# Editing a nanobody against an L,D-TPase catalytic domain-containing protein

Our target is an L,D-TPase catalytic domain-containing protein.

Target sequence: MPTLVFSNAYRTLAWPALGLKWSARSGPWGEGELPAGRYLIGRREIVPYSSRVPEGFRDGSGQGYFVPIYPTFPTHRGKDGRLGIHPDGNKPGTRGCIGIQREHAKDFYEHIVKTPINAHLTLEVR

Starting nanobody, with both chains numbered sequentially: QWQLVESGGGLVQAGGSLRLSCTASGFTLSGYRIGWYRQTAGNEREWVAFIISGGELHYADSVKGRFTISRDNAKNTVYLQMNSLKPEDTAVYYCAAFRQYSQKPLHWGQGTPVTVSS

Structure prediction before any mutation:
Amino acid sequence: MPTLVFSNAYRTLAWPALGLKWSARSGPWGEGELPAGRYLIGRREIVPYSSRVPEGFRDGSGQGYFVPIYPTFPTHRGKDGRLGIHPDGNKPGTRGCIGIQREHAKDFYEHIVKTPINAHLTLEVR
Amino acid sequence: QWQLVESGGGLVQAGGSLRLSCTASGFTLSGYRIGWYRQTAGNEREWVAFIISGGELHYADSVKGRFTISRDNAKNTVYLQMNSLKPEDTAVYYCAAFRQYSQKPLHWGQGTPVTVSS
Repeated sequence: MPTLVFSNAYRTLAWPALGLKWSARSGPWGEGELPAGRYLIGRREIVPYSSRVPEGFRDGSGQGYFVPIYPTFPTHRGKDGRLGIHPDGNKPGTRGCIGIQREHAKDFYEHIVKTPINAHLTLEVR
Repeated sequence: QWQLVESGGGLVQAGGSLRLSCTASGFTLSGYRIGWYRQTAGNEREWVAFIISGGELHYADSVKGRFTISRDNAKNTVYLQMNSLKPEDTAVYYCAAFRQYSQKPLHWGQGTPVTVSS
């Protein structure tokens, strides 16, 4: 079972083992929403909650984060673009990342960073 | 010119071991994500393992506990140590290099065939 489940259709990021969900979206900018499939989470490469992220990755406090993800399948998306999970910034939507609704995005970050570093975290995109 | 070259494939009996190598020329592997994939005739390439930026290691469920990916920066080489091989592991094995955050592989290697006999 994956740790996280993102549904494009329902615009939700779920953590079933914790009984948690967040409103989230992928796209419509760039090459659109994330392709369905299994992704790895770069736990050791998380850009921590701070003001040092681009404006598009910030919540309403002026701070934000970036949780990198990597597809396990080959993709033919034509652009070199970083994919991850971050707050949905000052304009709704992303270029393909999972943007969590700004008002709740910090809560997701806090659950991620409290998880033991050796825990295996995976994401399924539907 | 940038190249990835796989080596170390061959014929091995079930339960045996092989070490595959993926050596880069024309660029330095340490700044890239490196993945191993495998392919059987008529099928899409299947992901086997990643070593991602920052050194995190990830494996497909079918190979966990049997395969180990590692990197030797001095030799500009990534290895796939394959232990307890099964006939189902028979495939052509490819390595691919990705820029740190890209979803599109920059380069694929040419592949190294592995045959695991029963």

Every structure and effect here is a computed prediction, and none has been confirmed by experiment.

Variant 1. We begin in the binder's CDR2 loop with Leu57→Thr, which is predicted to impair binding. The edit trades a hydrophobic side chain for a smaller, more polar one that branches next to the backbone. Neither the starting design nor this variant can be placed reliably on the target, so we have no contacts to explain the loss. We keep the starting design.

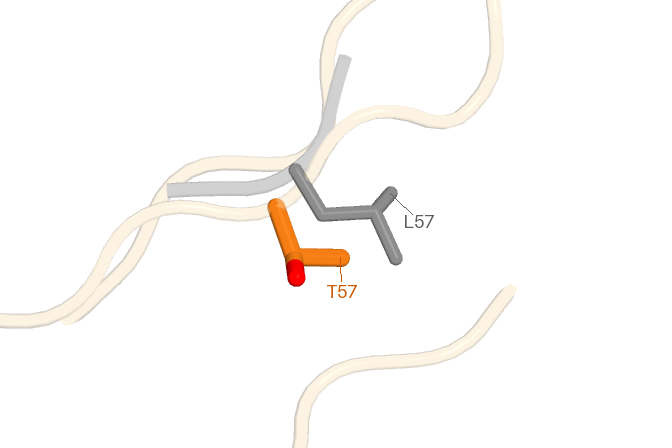
The binder's Leu57→Thr edit, with the old side chain gray and the new one orange; target residues, blue in close-ups, are too distant to appear here. Dashes in these pictures mark polar contacts in a single prediction; some don't hold up in repeat predictions, and the text doesn't count them.

Variant 2. Next comes Glu56→Tyr + Ser102→Lys, in CDR2 and CDR3, and the pair is also predicted to impair binding. An acid becomes an aromatic ring and a small polar residue becomes a long basic one, making the binder more positive. Its position on the target remains uncertain, and we cannot separate the two edits. Neither is kept.

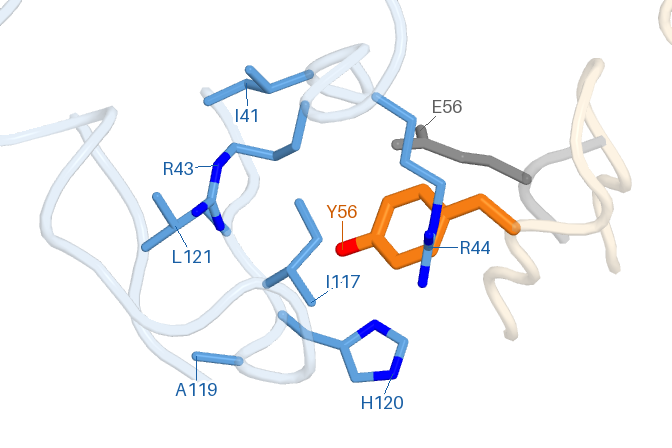
The binder's Glu56→Tyr edit, with target residues including Arg43, Arg44 and His120.

Variant 3. With Gln103→Leu in CDR3, the prediction is again impaired binding. Leucine is close to glutamine in size, but its side chain cannot form hydrogen bonds. Without a trustworthy model of the complex, we cannot say whether that is the cause. The starting design is still the best design so far.

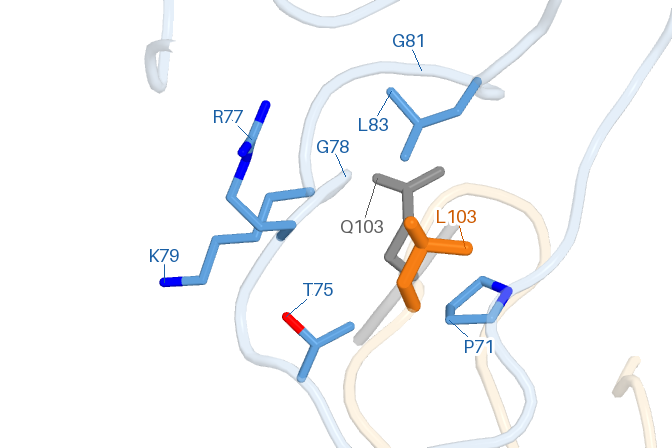
The binder's Gln103→Leu edit, with target residues including Thr75, Arg77 and Lys79.

Variant 4. Back in CDR2, Glu56→Asp is predicted to leave binding essentially unchanged. The side chain keeps its negative charge and becomes one carbon shorter. The binder still has no well-defined place on the target, and we stay with glutamate.

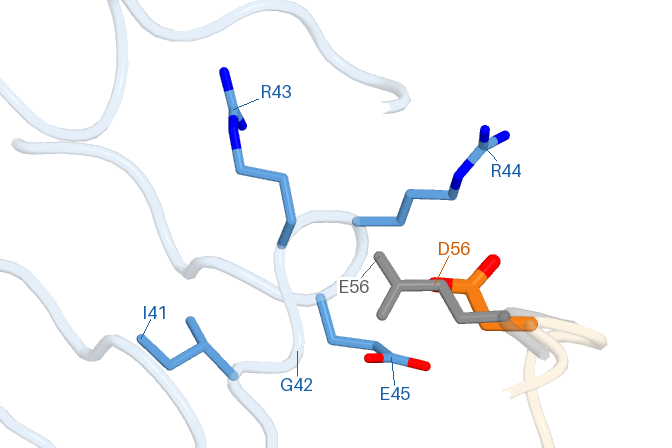
The binder's Glu56→Asp edit, with the target stretch from Ile41 to Glu45.

Variant 5. Now we move to CDR1, where Arg33→Tyr is predicted to improve binding. For the first time, we have a complex reliable enough to read. The binder's Tyr33 lies against target Tyr70 and Pro71, both in a strand, and forms a hydrogen bond to the backbone of that proline. Tyrosine plausibly suits this spot because it combines a flat face for meeting other rings with a hydroxyl for hydrogen bonding. Removing a positive charge near an arginine-rich surface may help too. We carry Tyr33 forward.

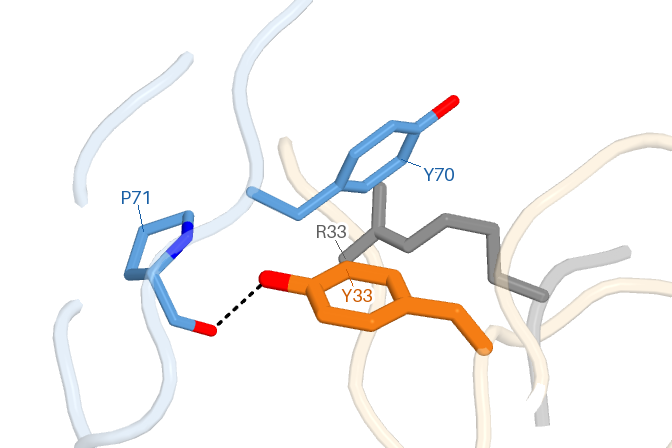
The binder's Arg33→Tyr edit, with target Tyr70 and Pro71.

Variant 6. On that background, Ser53→Asn in CDR2 is predicted to impair binding sharply. In the best design so far, Ser53 rests against target Tyr70, the same ring that the binder's Tyr33 uses. With asparagine, the complex becomes uncertain again. One reading is that there is too little room here for the larger amide. Serine stays.

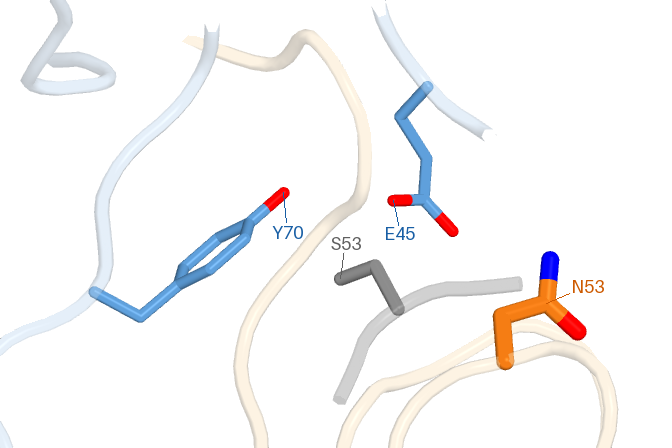
The binder's Ser53→Asn edit, with target Glu45 and Tyr70.

Variant 7. Phe50→Leu, also in CDR2, is predicted to impair binding severely. The binder's Phe50 sits against target Leu40 and Thr72, whereas the leucine variant finds no dependable position. Both side chains are hydrophobic, so that property alone seems insufficient. The breadth and reach of the ring probably matter, and we retain it.

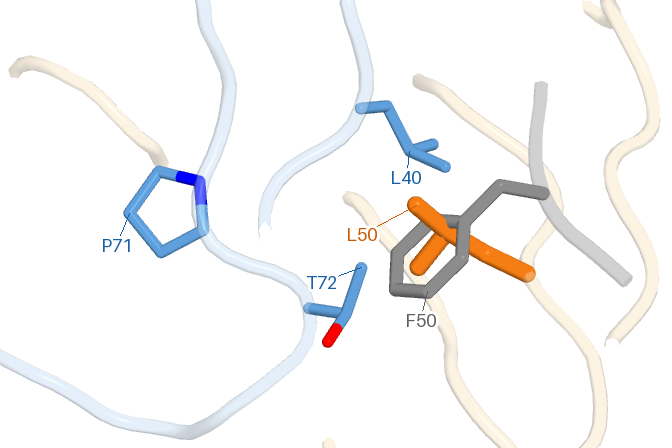
The binder's Phe50→Leu edit, with target Leu40, Pro71 and Thr72.

Variant 8. Further along CDR2, His58→Phe is predicted to improve binding. Histidine touches target Leu40 and His120 and forms a hydrogen bond to the backbone of target Ile41. Phenylalanine gives up that bond, keeps the packing and also reaches target Thr122. This suggests that a nonpolar ring is worth more here than the hydrogen bond.

The rest of the interface shifts as well. Binder Gln100 now meets target Tyr70, and binder Gln103 meets target Lys79. Meanwhile, binder Glu56 stops packing against target Gly42 and Arg44, and binder Pro105 leaves target His76. Phe58 joins Tyr33 in the best design so far.

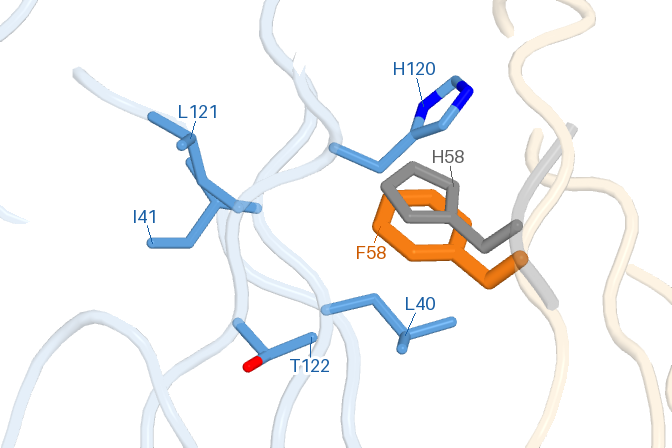
The binder's His58→Phe edit, with target residues including Leu40, Ile41, His120 and Thr122.

Variant 9. We return to Leu57→Thr, and on this background it is predicted to impair binding greatly. The binder's Leu57 uses its backbone to form a hydrogen bond with target His120. Threonine has the same backbone atoms, yet the variant cannot be placed with any certainty. Its branching might alter the local shape of the loop, or leucine might support the binder's own fold. Either would fit the predicted loss on both backgrounds. We keep leucine.

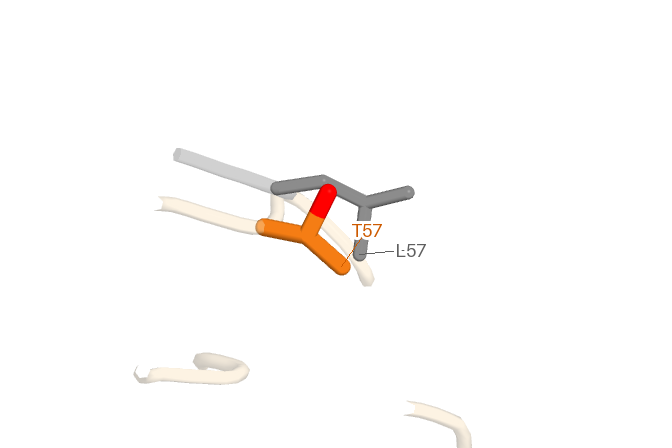
The binder's Leu57→Thr edit, with no target residue near enough to be drawn.

Variant 10. Together, Gly54→Lys + Gln103→Ala are predicted to improve binding. In CDR2, Gly54 only grazes the target's loop residues Arg44 and Glu45. Lys54 lies against both, and its backbone forms a hydrogen bond to Arg44. A long side chain offers more surface for packing, and its charge may suit the nearby glutamate. In CDR3, Gln103 contacts target Lys79, while the smaller Ala103 meets target Thr75 instead.

Elsewhere, binder Glu56 regains target Arg44, framework residue Asp61 forms a hydrogen bond to the backbone of target Met1, and binder Gln100 draws back from target Tyr70. We cannot assign the gain to either edit alone, and both go forward.

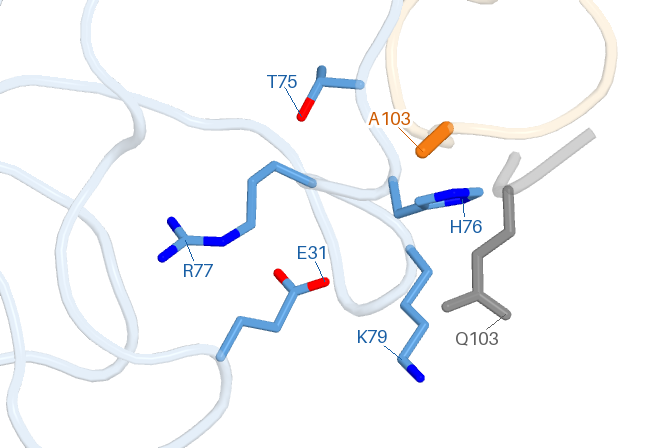
The binder's Gln103→Ala edit, with target residues including Thr75, His76 and Lys79.

Variant 11. Gln100→Pro in CDR3 is predicted to impair binding by a wide margin. The glutamine only brushes target Tyr70 and Arg82 at this stage, yet with proline the complex is no longer well defined. Such light contacts hardly explain so large an effect. Proline restricts the backbone and removes its amide hydrogen, so a change in loop shape is a likelier cause. The edit is dropped.

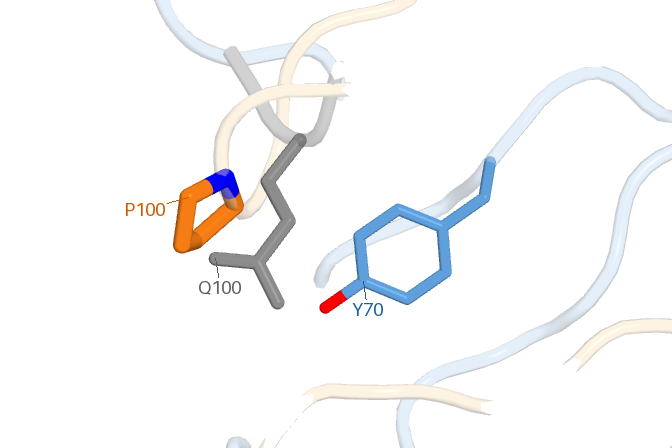
The binder's Gln100→Pro edit, with target Tyr70.

Variant 12. For Ile52→Pro + Tyr101→His, the prediction is strongly impaired binding. In the best design so far, Ile52 in CDR2 presses against target Tyr70, while Tyr101 in CDR3 skims target Gly78, Gly81 and Arg82. The variant has no reliable placement. Proline could distort CDR2, and histidine offers a smaller, more polar ring, but we cannot tell how the loss is shared. We keep neither.

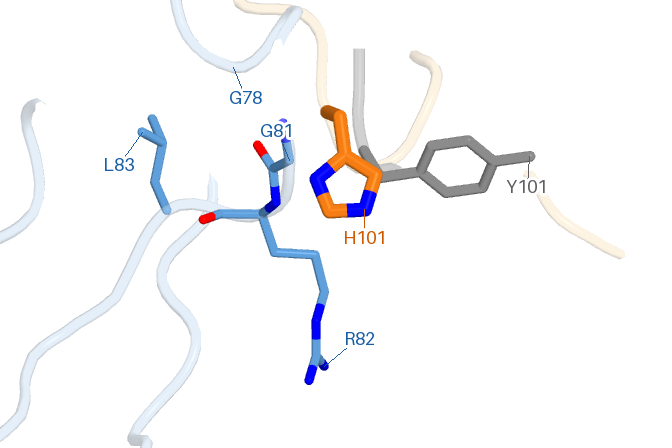
The binder's Tyr101→His edit, overlaid on the earlier design's pose, with target Gly78, Gly81, Arg82 and Leu83.

Variant 13. Near the end of CDR3, Leu106→Val is predicted to impair binding substantially. The leucine has no consistent contact with the target in the best design so far, yet valine leaves the whole arrangement uncertain. The contacts do not explain this result. Leucine may help support CDR3 in a way the shorter valine cannot, and it stays.

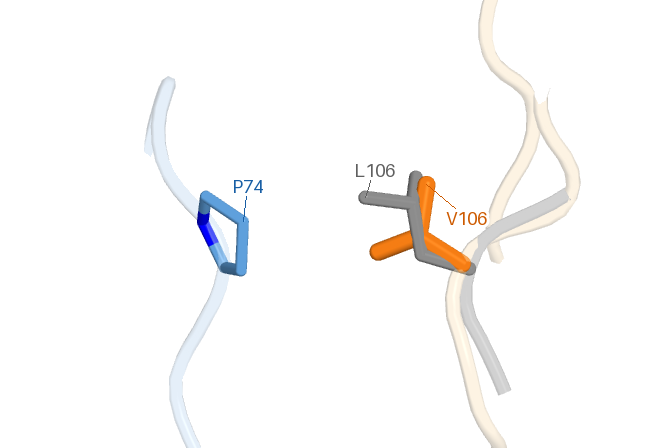
The binder's Leu106→Val edit, overlaid on the earlier design's pose, with target Pro74.

Variant 14. In the same loop, Arg99→Asp is predicted to improve binding. Neither residue makes a lasting contact with the target, but the binder's neighbouring Gln100 settles back against target Tyr70. The effect therefore looks indirect. Reversing the charge may ease repulsion from a site that includes target Arg77 and Arg82, or it may adjust the shape of CDR3. Asp99 becomes part of the best design so far.

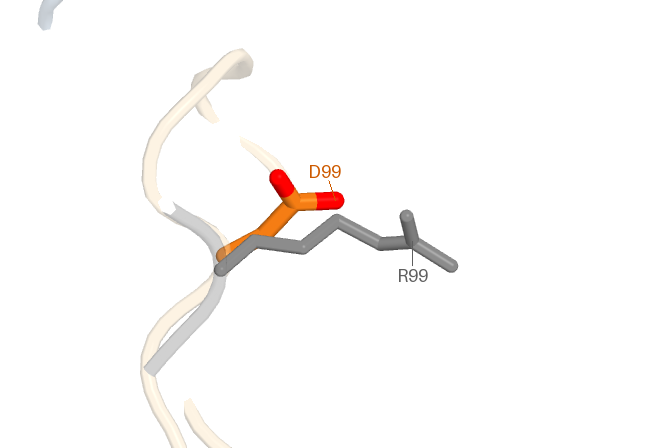
The binder's Arg99→Asp edit, with no target residue near enough to be drawn.

Variant 15. With Asp99 in place, we see Gln100→Pro again, and it is predicted to impair binding severely. This time the glutamine rests against target Tyr70, and proline once more leaves the binder without a clear position. The loss is large whether that contact is slight or established, which points toward the backbone constraint as the common cause. Glutamine remains.

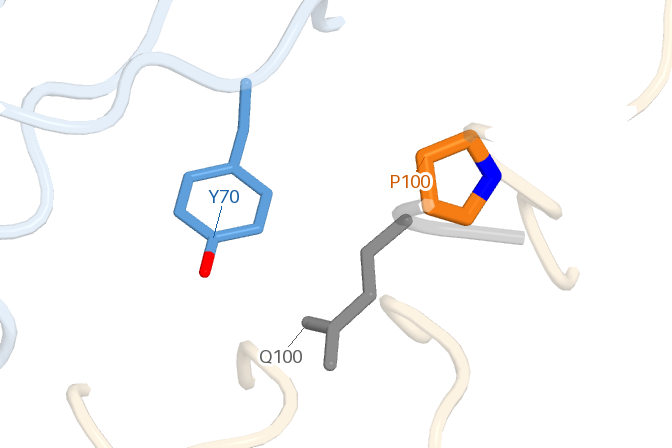
The binder's Gln100→Pro edit, overlaid on the earlier design's pose, with target Tyr70.

Variant 16. The combination Phe50→Thr + Ser102→His is predicted to impair binding greatly. Here we can still read the contacts. The binder's Thr50 keeps target Leu40 but loses target Thr72. Its Ser102 makes only glancing contact with target Arg77 and Gly78, whereas His102 lies against target Lys79.

Binder Trp47 gains target Arg38, and the backbones of binder Tyr101 and target Lys79 form a hydrogen bond. In CDR2, however, Ser53 loses target Glu45, and Lys54 loses both its packing and its hydrogen bond with target Arg44. The new contacts apparently fail to compensate. A need for the ring at position 50 would agree with variant 7, although histidine may also contribute. Both edits are set aside.

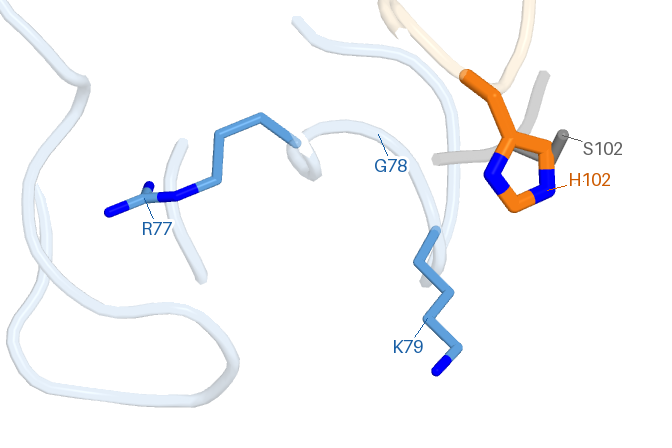
The binder's Ser102→His edit, with target Arg77, Gly78 and Lys79.

Variant 17. On its own, Ser102→Asp is predicted to impair binding sharply. The serine sits at the edge of target Arg77 and Gly78, so we might expect an acid to find a partner there. Instead, the complex can no longer be modelled reliably. Perhaps this part of CDR3 needs a small, uncharged residue. That would fit the lysine and histidine variants too, though each carries a second edit. We keep serine.

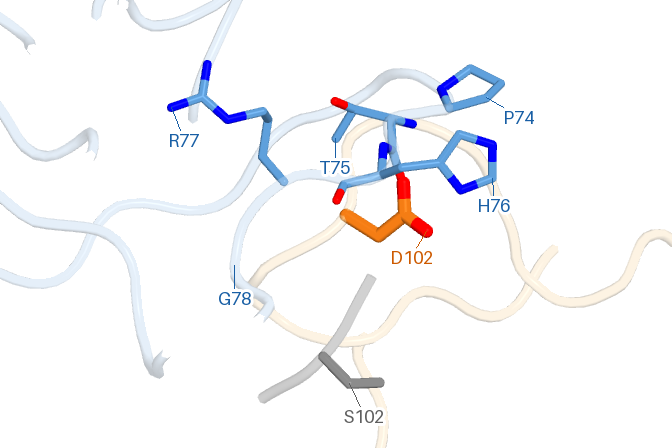
The binder's Ser102→Asp edit, overlaid on the earlier design's pose, with the target loop from Pro74 to Gly78.

The best design overall is variant 14, which carries Arg33→Tyr + Gly54→Lys + His58→Phe + Arg99→Asp + Gln103→Ala. It is predicted to bind far better than the starting design, and its modelled interface is moderately confident.

Final sequence: QWQLVESGGGLVQAGGSLRLSCTASGFTLSGYYIGWYRQTAGNEREWVAFIISKGELFYADSVKGRFTISRDNAKNTVYLQMNSLKPEDTAVYYCAAFDQYSAKPLHWGQGTPVTVSS

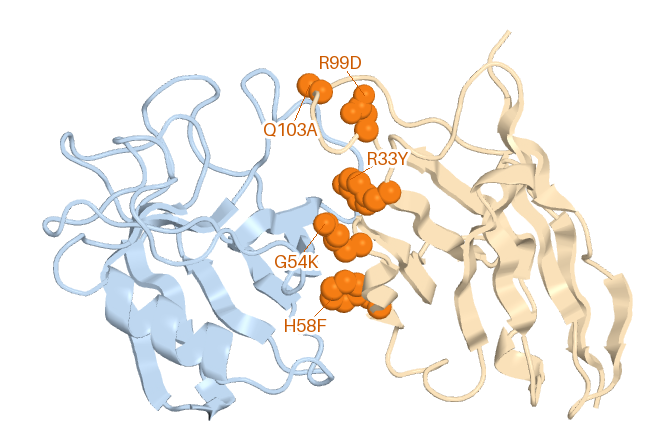
The whole final complex, with the target pale blue, the binder pale orange and the side chains that differ from the start shown as orange spheres.

So what does this target want from a binder? The predictions favor aromatic side chains against its strands. The binder's Tyr33 covers target Tyr70 and Pro71, with binder Ile52 and Gln100 also meeting Tyr70. Around target Leu40 sit the binder's Phe50, Phe58 and framework Trp47. Phenylalanine is preferred to leucine at position 50 and to histidine at position 58.

Around that core, the predictions favor close packing and hydrogen bonds to the target's backbone. Binder Ser53, Lys54 and Glu56 engage the target loop from Arg43 to Glu45, although Glu56 lies near the like charge of target Glu45. Framework Tyr37 and Asp61 bond to the backbones of target Thr72 and Met1, respectively. In the final model, CDR3 lays Phe98 on target Phe73, Leu106 on target Pro74 and Tyr101 on target Arg82. Aspartate is favored over arginine at binder position 99, apparently indirectly, while Lys54 and Ala103 are supported only as a pair.

The predictions argue against proline at binder position 100, against shortening Leu57 to threonine or Leu106 to valine, and against replacing Ser53 with asparagine or Ser102 with aspartate. They favor a binder that keeps its aromatic core and its small serines, along with the residues that seem to hold its loops in shape even where they scarcely meet the target.